Substitutions in a nanobody against a bacterial SH3 domain-containing protein

The site on this betaproteobacterial protein poses a problem of mixed chemistry. Its strands and loops place acidic and polar groups beside aliphatic and aromatic ones, so a binder has to cover greasy surface while finding partners for the charges it takes out of water. All structures here are computed, and every effect on binding is a prediction, not a measurement.

Target sequence: MIVSIDFSLFSSPTKAYGNVTGDICIDGSVQVGDDVRILQPEEGDWFTGSLKVISISKIPGDSKLLIGLQDVVTRTPEDAARLCFRFKREIGWFCDVYD

Starting nanobody: QVQLVESGGGLVQAGGSLRLSCAASGRISDLYAFGWFRQAQGKEREFVATIKTNGGRPYYTNSVKGRFTISRDDATNTVYLQMNSLKPEDTAIYYCAAILFVPGRSLVKAEDYDYWGQGTQVTVSS

Residues are numbered sequentially along each chain, without an antibody numbering scheme. In the starting model, the nanobody's Tyr32 (CDR1) and Lys52 (CDR2) meet the target's Asp6 and Asn19, while CDR3 reaches from the target's Ile59 to its Tyr98. Each variant is compared with the parent, meaning the best design up to that point.

1. Lys52Arg, in CDR2, is predicted to bind much more weakly. The lysine forms a salt bridge with the target's Asp6 and hydrogen bonds with Ser8 and Asn19. Arginine keeps these and also reaches the target's Phe7 and Asp71, so the contacts do not explain the loss. Its broad guanidinium group may fit this polar cluster less comfortably than a compact amine.

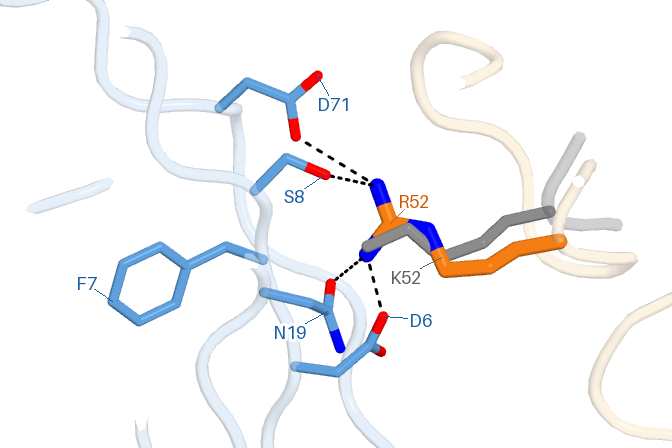
Lys52Arg beside Asp6, Phe7, Ser8, Asn19 and Asp71, with the old side chain in gray, the new one in orange and target residues in blue. In every panel, a dashed line is a polar contact in that particular model; the text counts only contacts that most of the models share.

2. With Gly104Arg, in CDR3, predicted binding is tighter. Glycine only grazes the target's Thr21 and Phe94, whereas arginine lies against Phe94. A long side chain ending in a flat cation suits an aromatic ring, which probably accounts for the gain. This variant becomes the parent.

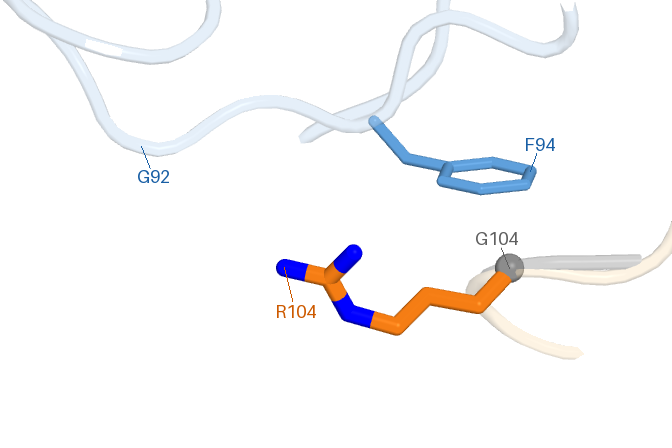
Gly104Arg with the target's Gly92 and Phe94.

3. Tyr32Pro, in CDR1, is predicted to bind far more weakly. Tyrosine hydrogen-bonds to the target's Asp6 and Asn19 and rests against Asp6 and Leu66, serving both polar and greasy surface. Proline retains only a faint contact with Leu66, and the binder's Phe101 loses the target's Ser4 and Thr21. Both the missing side chain and a constrained backbone could contribute.

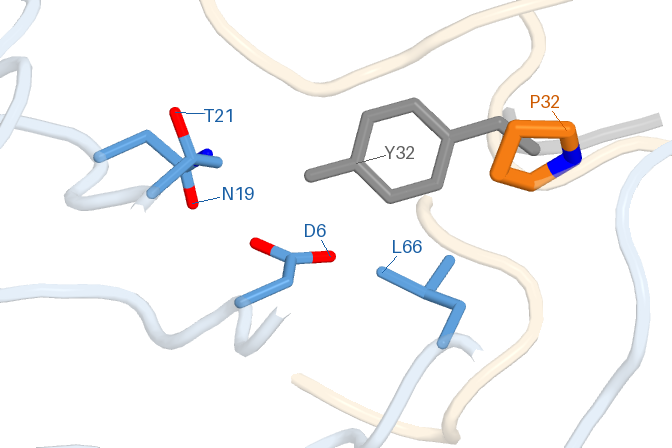
Tyr32Pro with the target's Asp6, Asn19, Thr21 and Leu66.

4. Val108Ile, in CDR3, weakens predicted binding. Both side chains sit against the target's Tyr98, so the added carbon finds no new partner. Elsewhere, the binder's Asp30 loses the target's Pro60 and its Lys52 moves against the target's Asn19. A small shift in pose is possible, but the contacts give no clear cause.

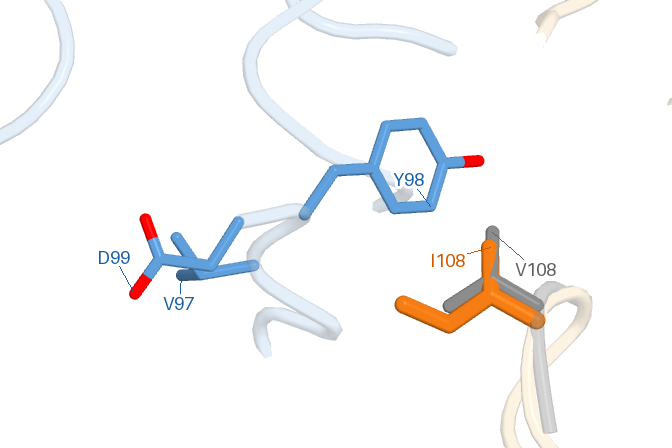
Val108Ile with the target's Val97, Tyr98 and Asp99.

5. The Leu107Pro variant, also in CDR3, is expected to bind much more weakly. Leu107 hydrogen-bonds through its backbone to the target's Asp96. Proline, which has no amide hydrogen and restricts the loop, loses that bond and only brushes the target's Tyr98. A new salt bridge from the binder's Lys109 to Asp96 apparently cannot compensate, and the binder's Phe101 again leaves Ser4 and Thr21.

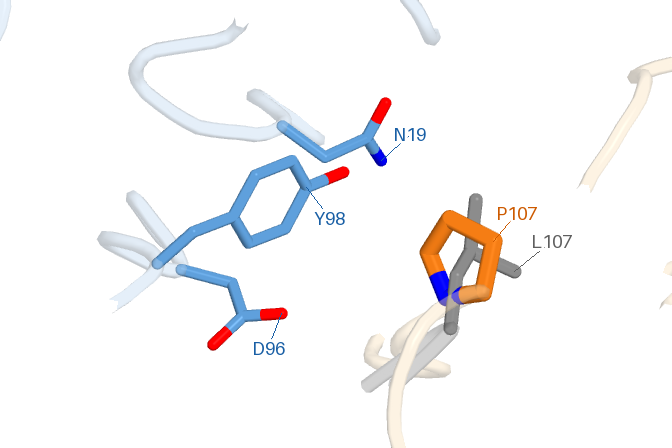
Leu107Pro with the target's Asn19, Asp96 and Tyr98.

6. For Leu100Gly, in CDR3, the prediction is weaker binding. Leucine makes only marginal contact with the target's Pro60, as glycine does with Ile59. However, the neighboring Phe101 of the binder comes away from the target's Ser4, Thr21 and Ile59 and meets Gly61. Leu100 therefore seems to act indirectly, holding the loop in shape.

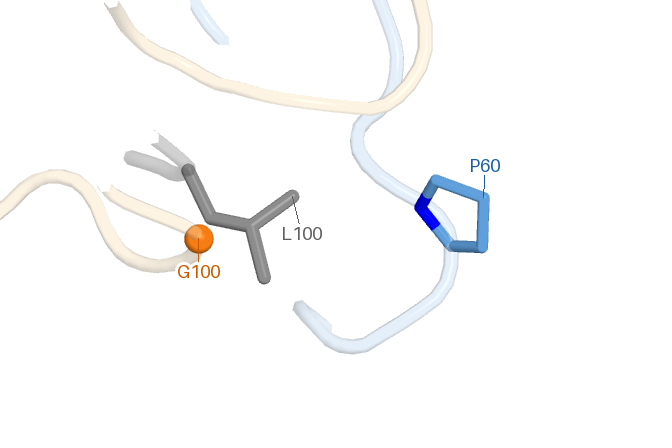
Leu100Gly with the target's Pro60.

7. Ser106Lys, in CDR3, leaves predicted binding about the same. Serine hydrogen-bonds to the target's Asp96. Lysine instead lies along Phe94 and Asp96, and the backbone bond from the binder's Leu107 to Asp96 disappears. New surface contact and a positive charge near the acid may offset the lost bonds, although no salt bridge forms. The parent keeps serine.

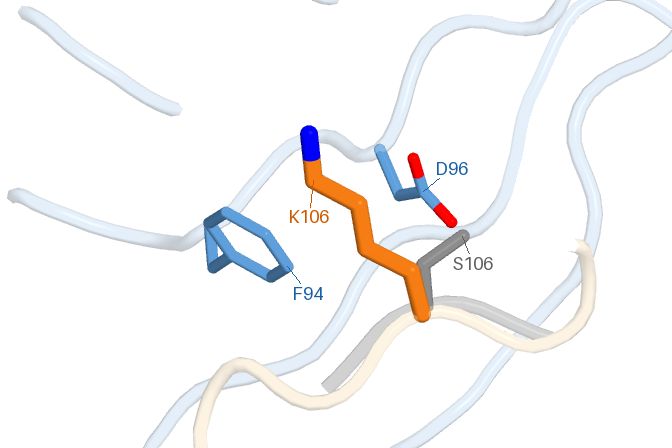
Ser106Lys with the target's Phe94 and Asp96.

8. Arg57Tyr, in CDR2, is predicted to bind more weakly. Arginine rests on the target's Phe10, hydrogen-bonds to the backbone of Pro13 and forms a salt bridge with Asp71. Tyrosine preserves only the Phe10 contact, which suggests that arginine's polar interactions matter in addition to its coverage of the ring.

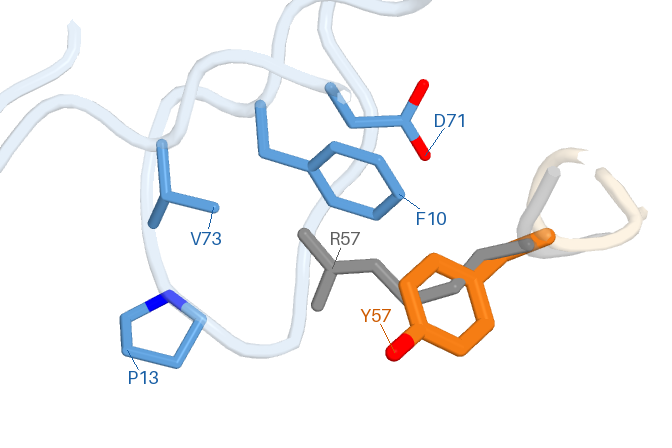
Arg57Tyr with the target's Phe10, Pro13, Asp71 and Val73.

9. Predicted binding is far weaker with Phe101Asn, in CDR3. The phenyl ring spans the target's Ser4, Thr21, Ile59 and Leu66, while asparagine just skims Ile59 and Asp62. The binder's Val102 takes up contact with Thr21 and Leu66, but seems a poor replacement for a ring on this largely nonpolar patch.

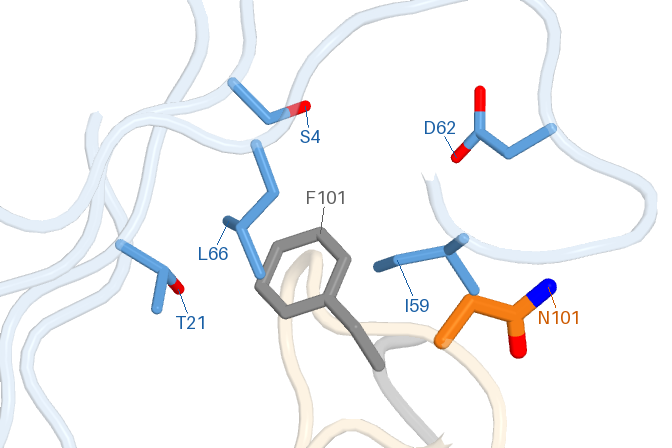
Phe101Asn with the target's Ser4, Thr21, Ile59, Asp62 and Leu66.

10. Tyr59Ser, in CDR2, is predicted to bind more tightly. Tyrosine presses against the target's Ala16 and Tyr98, whereas serine is only lightly in touch with these and Phe10. The binder's Asn54 trades a hydrogen bond to the target's Asp6 for a bond and close contact with Ser55, and the backbone of the binder's Arg57 gains a bond to Asp71. Removing the ring may let CDR2 settle better. This variant, carrying Arg104 and Ser59, becomes the parent.

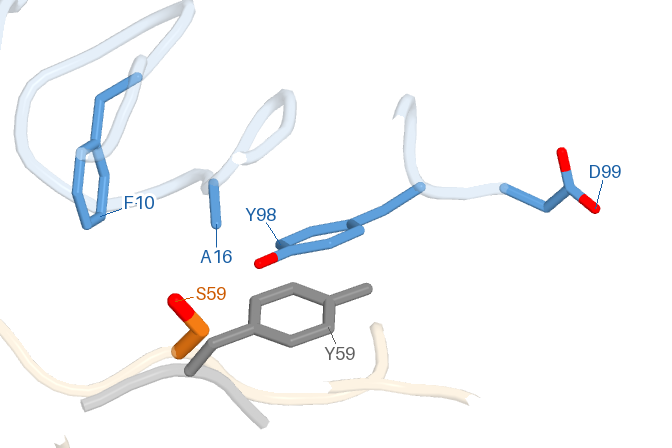
Tyr59Ser with the target's Phe10, Ala16, Tyr98 and Asp99.

11. Leu107Gln gives much weaker predicted binding. The backbone hydrogen bond to the target's Asp96 fades to a slight contact, even though glutamine has an amide hydrogen. The binder's Lys52 also sits less closely on the target's Asp6, and its Phe101 loses Ser4. Taken with the proline result, this suggests that leucine's hydrophobic side chain helps position CDR3.

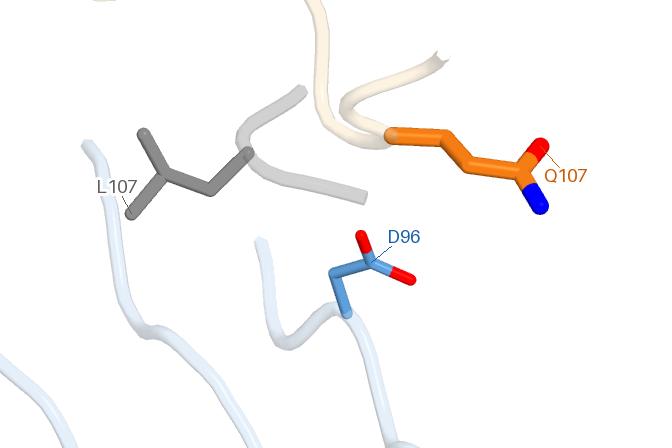
Leu107Gln with the target's Asp96, the old binder laid onto the new pose.

12. Val108Ile, now on the Ser59 parent, is predicted to bind far more weakly. Isoleucine again meets the target's Tyr98, as valine does. The binder's Asn54 returns from the target's Ser55 to Asp6, its Asp30 loses Pro60, and its framework Lys65 approaches the like charge of the target's Lys15. The extra bulk may displace the binder enough to undo the CDR2 arrangement.

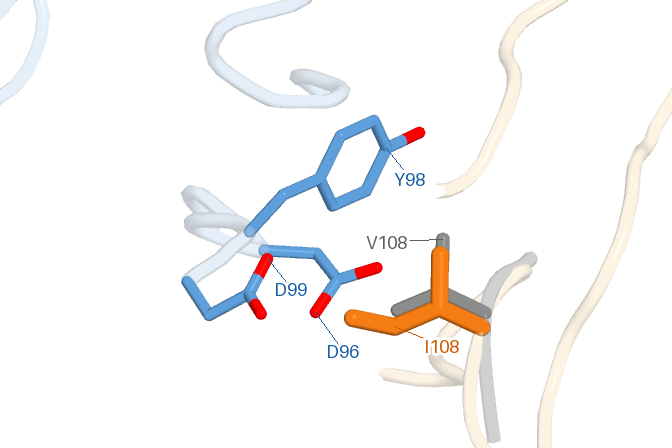
Val108Ile with the target's Asp96, Tyr98 and Asp99.

13. Val108Phe is expected to bind more weakly. The ring extends valine's contact with the target's Tyr98 to Gly18, Asp96 and Val97, and the binder's Phe47 and Thr61 also reach Tyr98. Yet the binder's Asn54 gives up the target's Ser55, and its Asn62 loses a hydrogen bond to Lys15. As with isoleucine, a larger residue here appears to cost fit elsewhere.

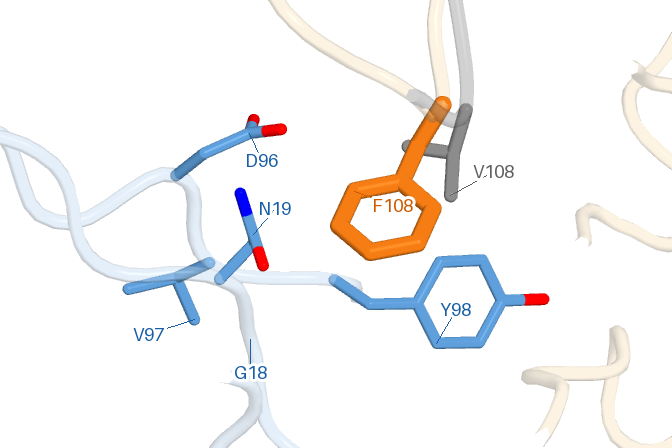
Val108Phe with the target's Gly18, Asn19, Asp96, Val97 and Tyr98.

14. With Ser106Ile, predicted binding becomes much weaker. Like lysine, isoleucine contacts the target's Phe94 and Asp96 at the expense of the hydrogen bonds from binder residues 106 and 107 to Asp96. Since lysine is tolerated, those losses alone cannot explain the result. More likely, a branched hydrocarbon covers the carboxylate without offering any polar compensation.

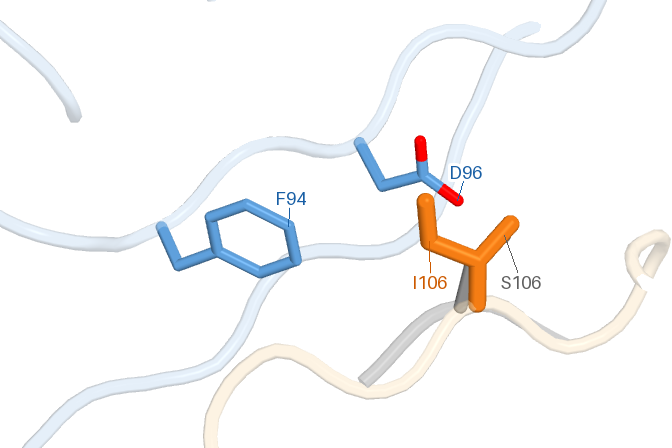
Ser106Ile with the target's Phe94 and Asp96.

15. Phe101Ile is predicted to bind far more weakly. Isoleucine keeps the target's Ile59 and Leu66 and adds Pro60, but does not reach Ser4 or Thr21. Considered alongside asparagine, it implies that hydrophobicity is insufficient and that the patch needs the breadth of a ring.

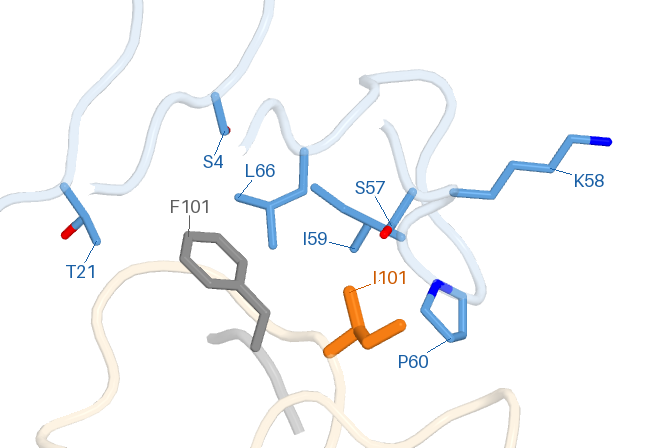
Phe101Ile with the target's Ser4, Thr21, Ser57, Lys58, Ile59, Pro60 and Leu66.

16. The reversion Arg104Gly weakens predicted binding. Close contact with the target's Phe94 gives way to light contact with Thr21 and Phe94, and the binder's Asn54 loses the target's Ser55. Arginine thus appears to help with either tyrosine or serine at binder position 59.

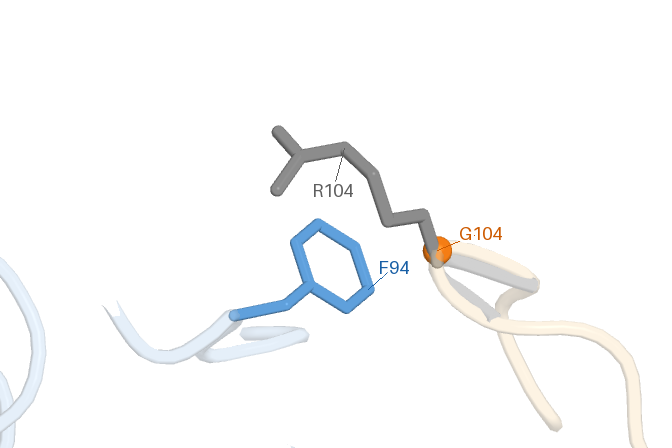
Arg104Gly with the target's Phe94.

The best design overall is variant 10, which carries Gly104Arg/Tyr59Ser. It is predicted to bind more tightly than the starting nanobody, and its interface is modelled with confidence.

Final nanobody: QVQLVESGGGLVQAGGSLRLSCAASGRISDLYAFGWFRQAQGKEREFVATIKTNGGRPSYTNSVKGRFTISRDDATNTVYLQMNSLKPEDTAIYYCAAILFVPRRSLVKAEDYDYWGQGTQVTVSS

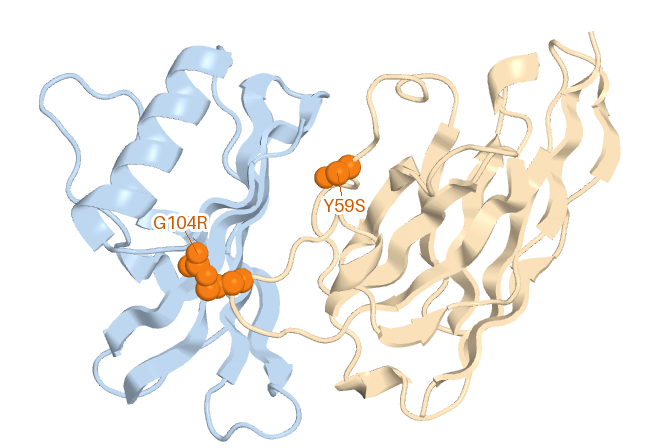
The final complex, with the target in pale blue, the binder in pale orange and the side chains that differ from the start as orange spheres.

The predictions favor a binder that meets the target's Asp6 and Asn19 with Tyr32 and Lys52, and covers its Ser4, Thr21, Ile59 and Leu66 with the aromatic ring of Phe101. Arginine suits binder position 57, by the target's Phe10 and Asp71, and position 104, against its Phe94. Near the target's Asp96, binder position 106 does best with a polar or positive side chain. Leucines at 100 and 107 are worth keeping, probably to support CDR3. Beside the target's Tyr98, the models prefer modest side chains, with serine at binder position 59 and valine at 108.

The substitutions to avoid on this evidence are proline at binder positions 32 and 107, arginine at 52, loss of the ring at 101, a branched hydrocarbon at 106 and added bulk at 108. Extra contacts are an unreliable guide at this site, since a larger side chain can touch more of the target and still be predicted to bind more weakly.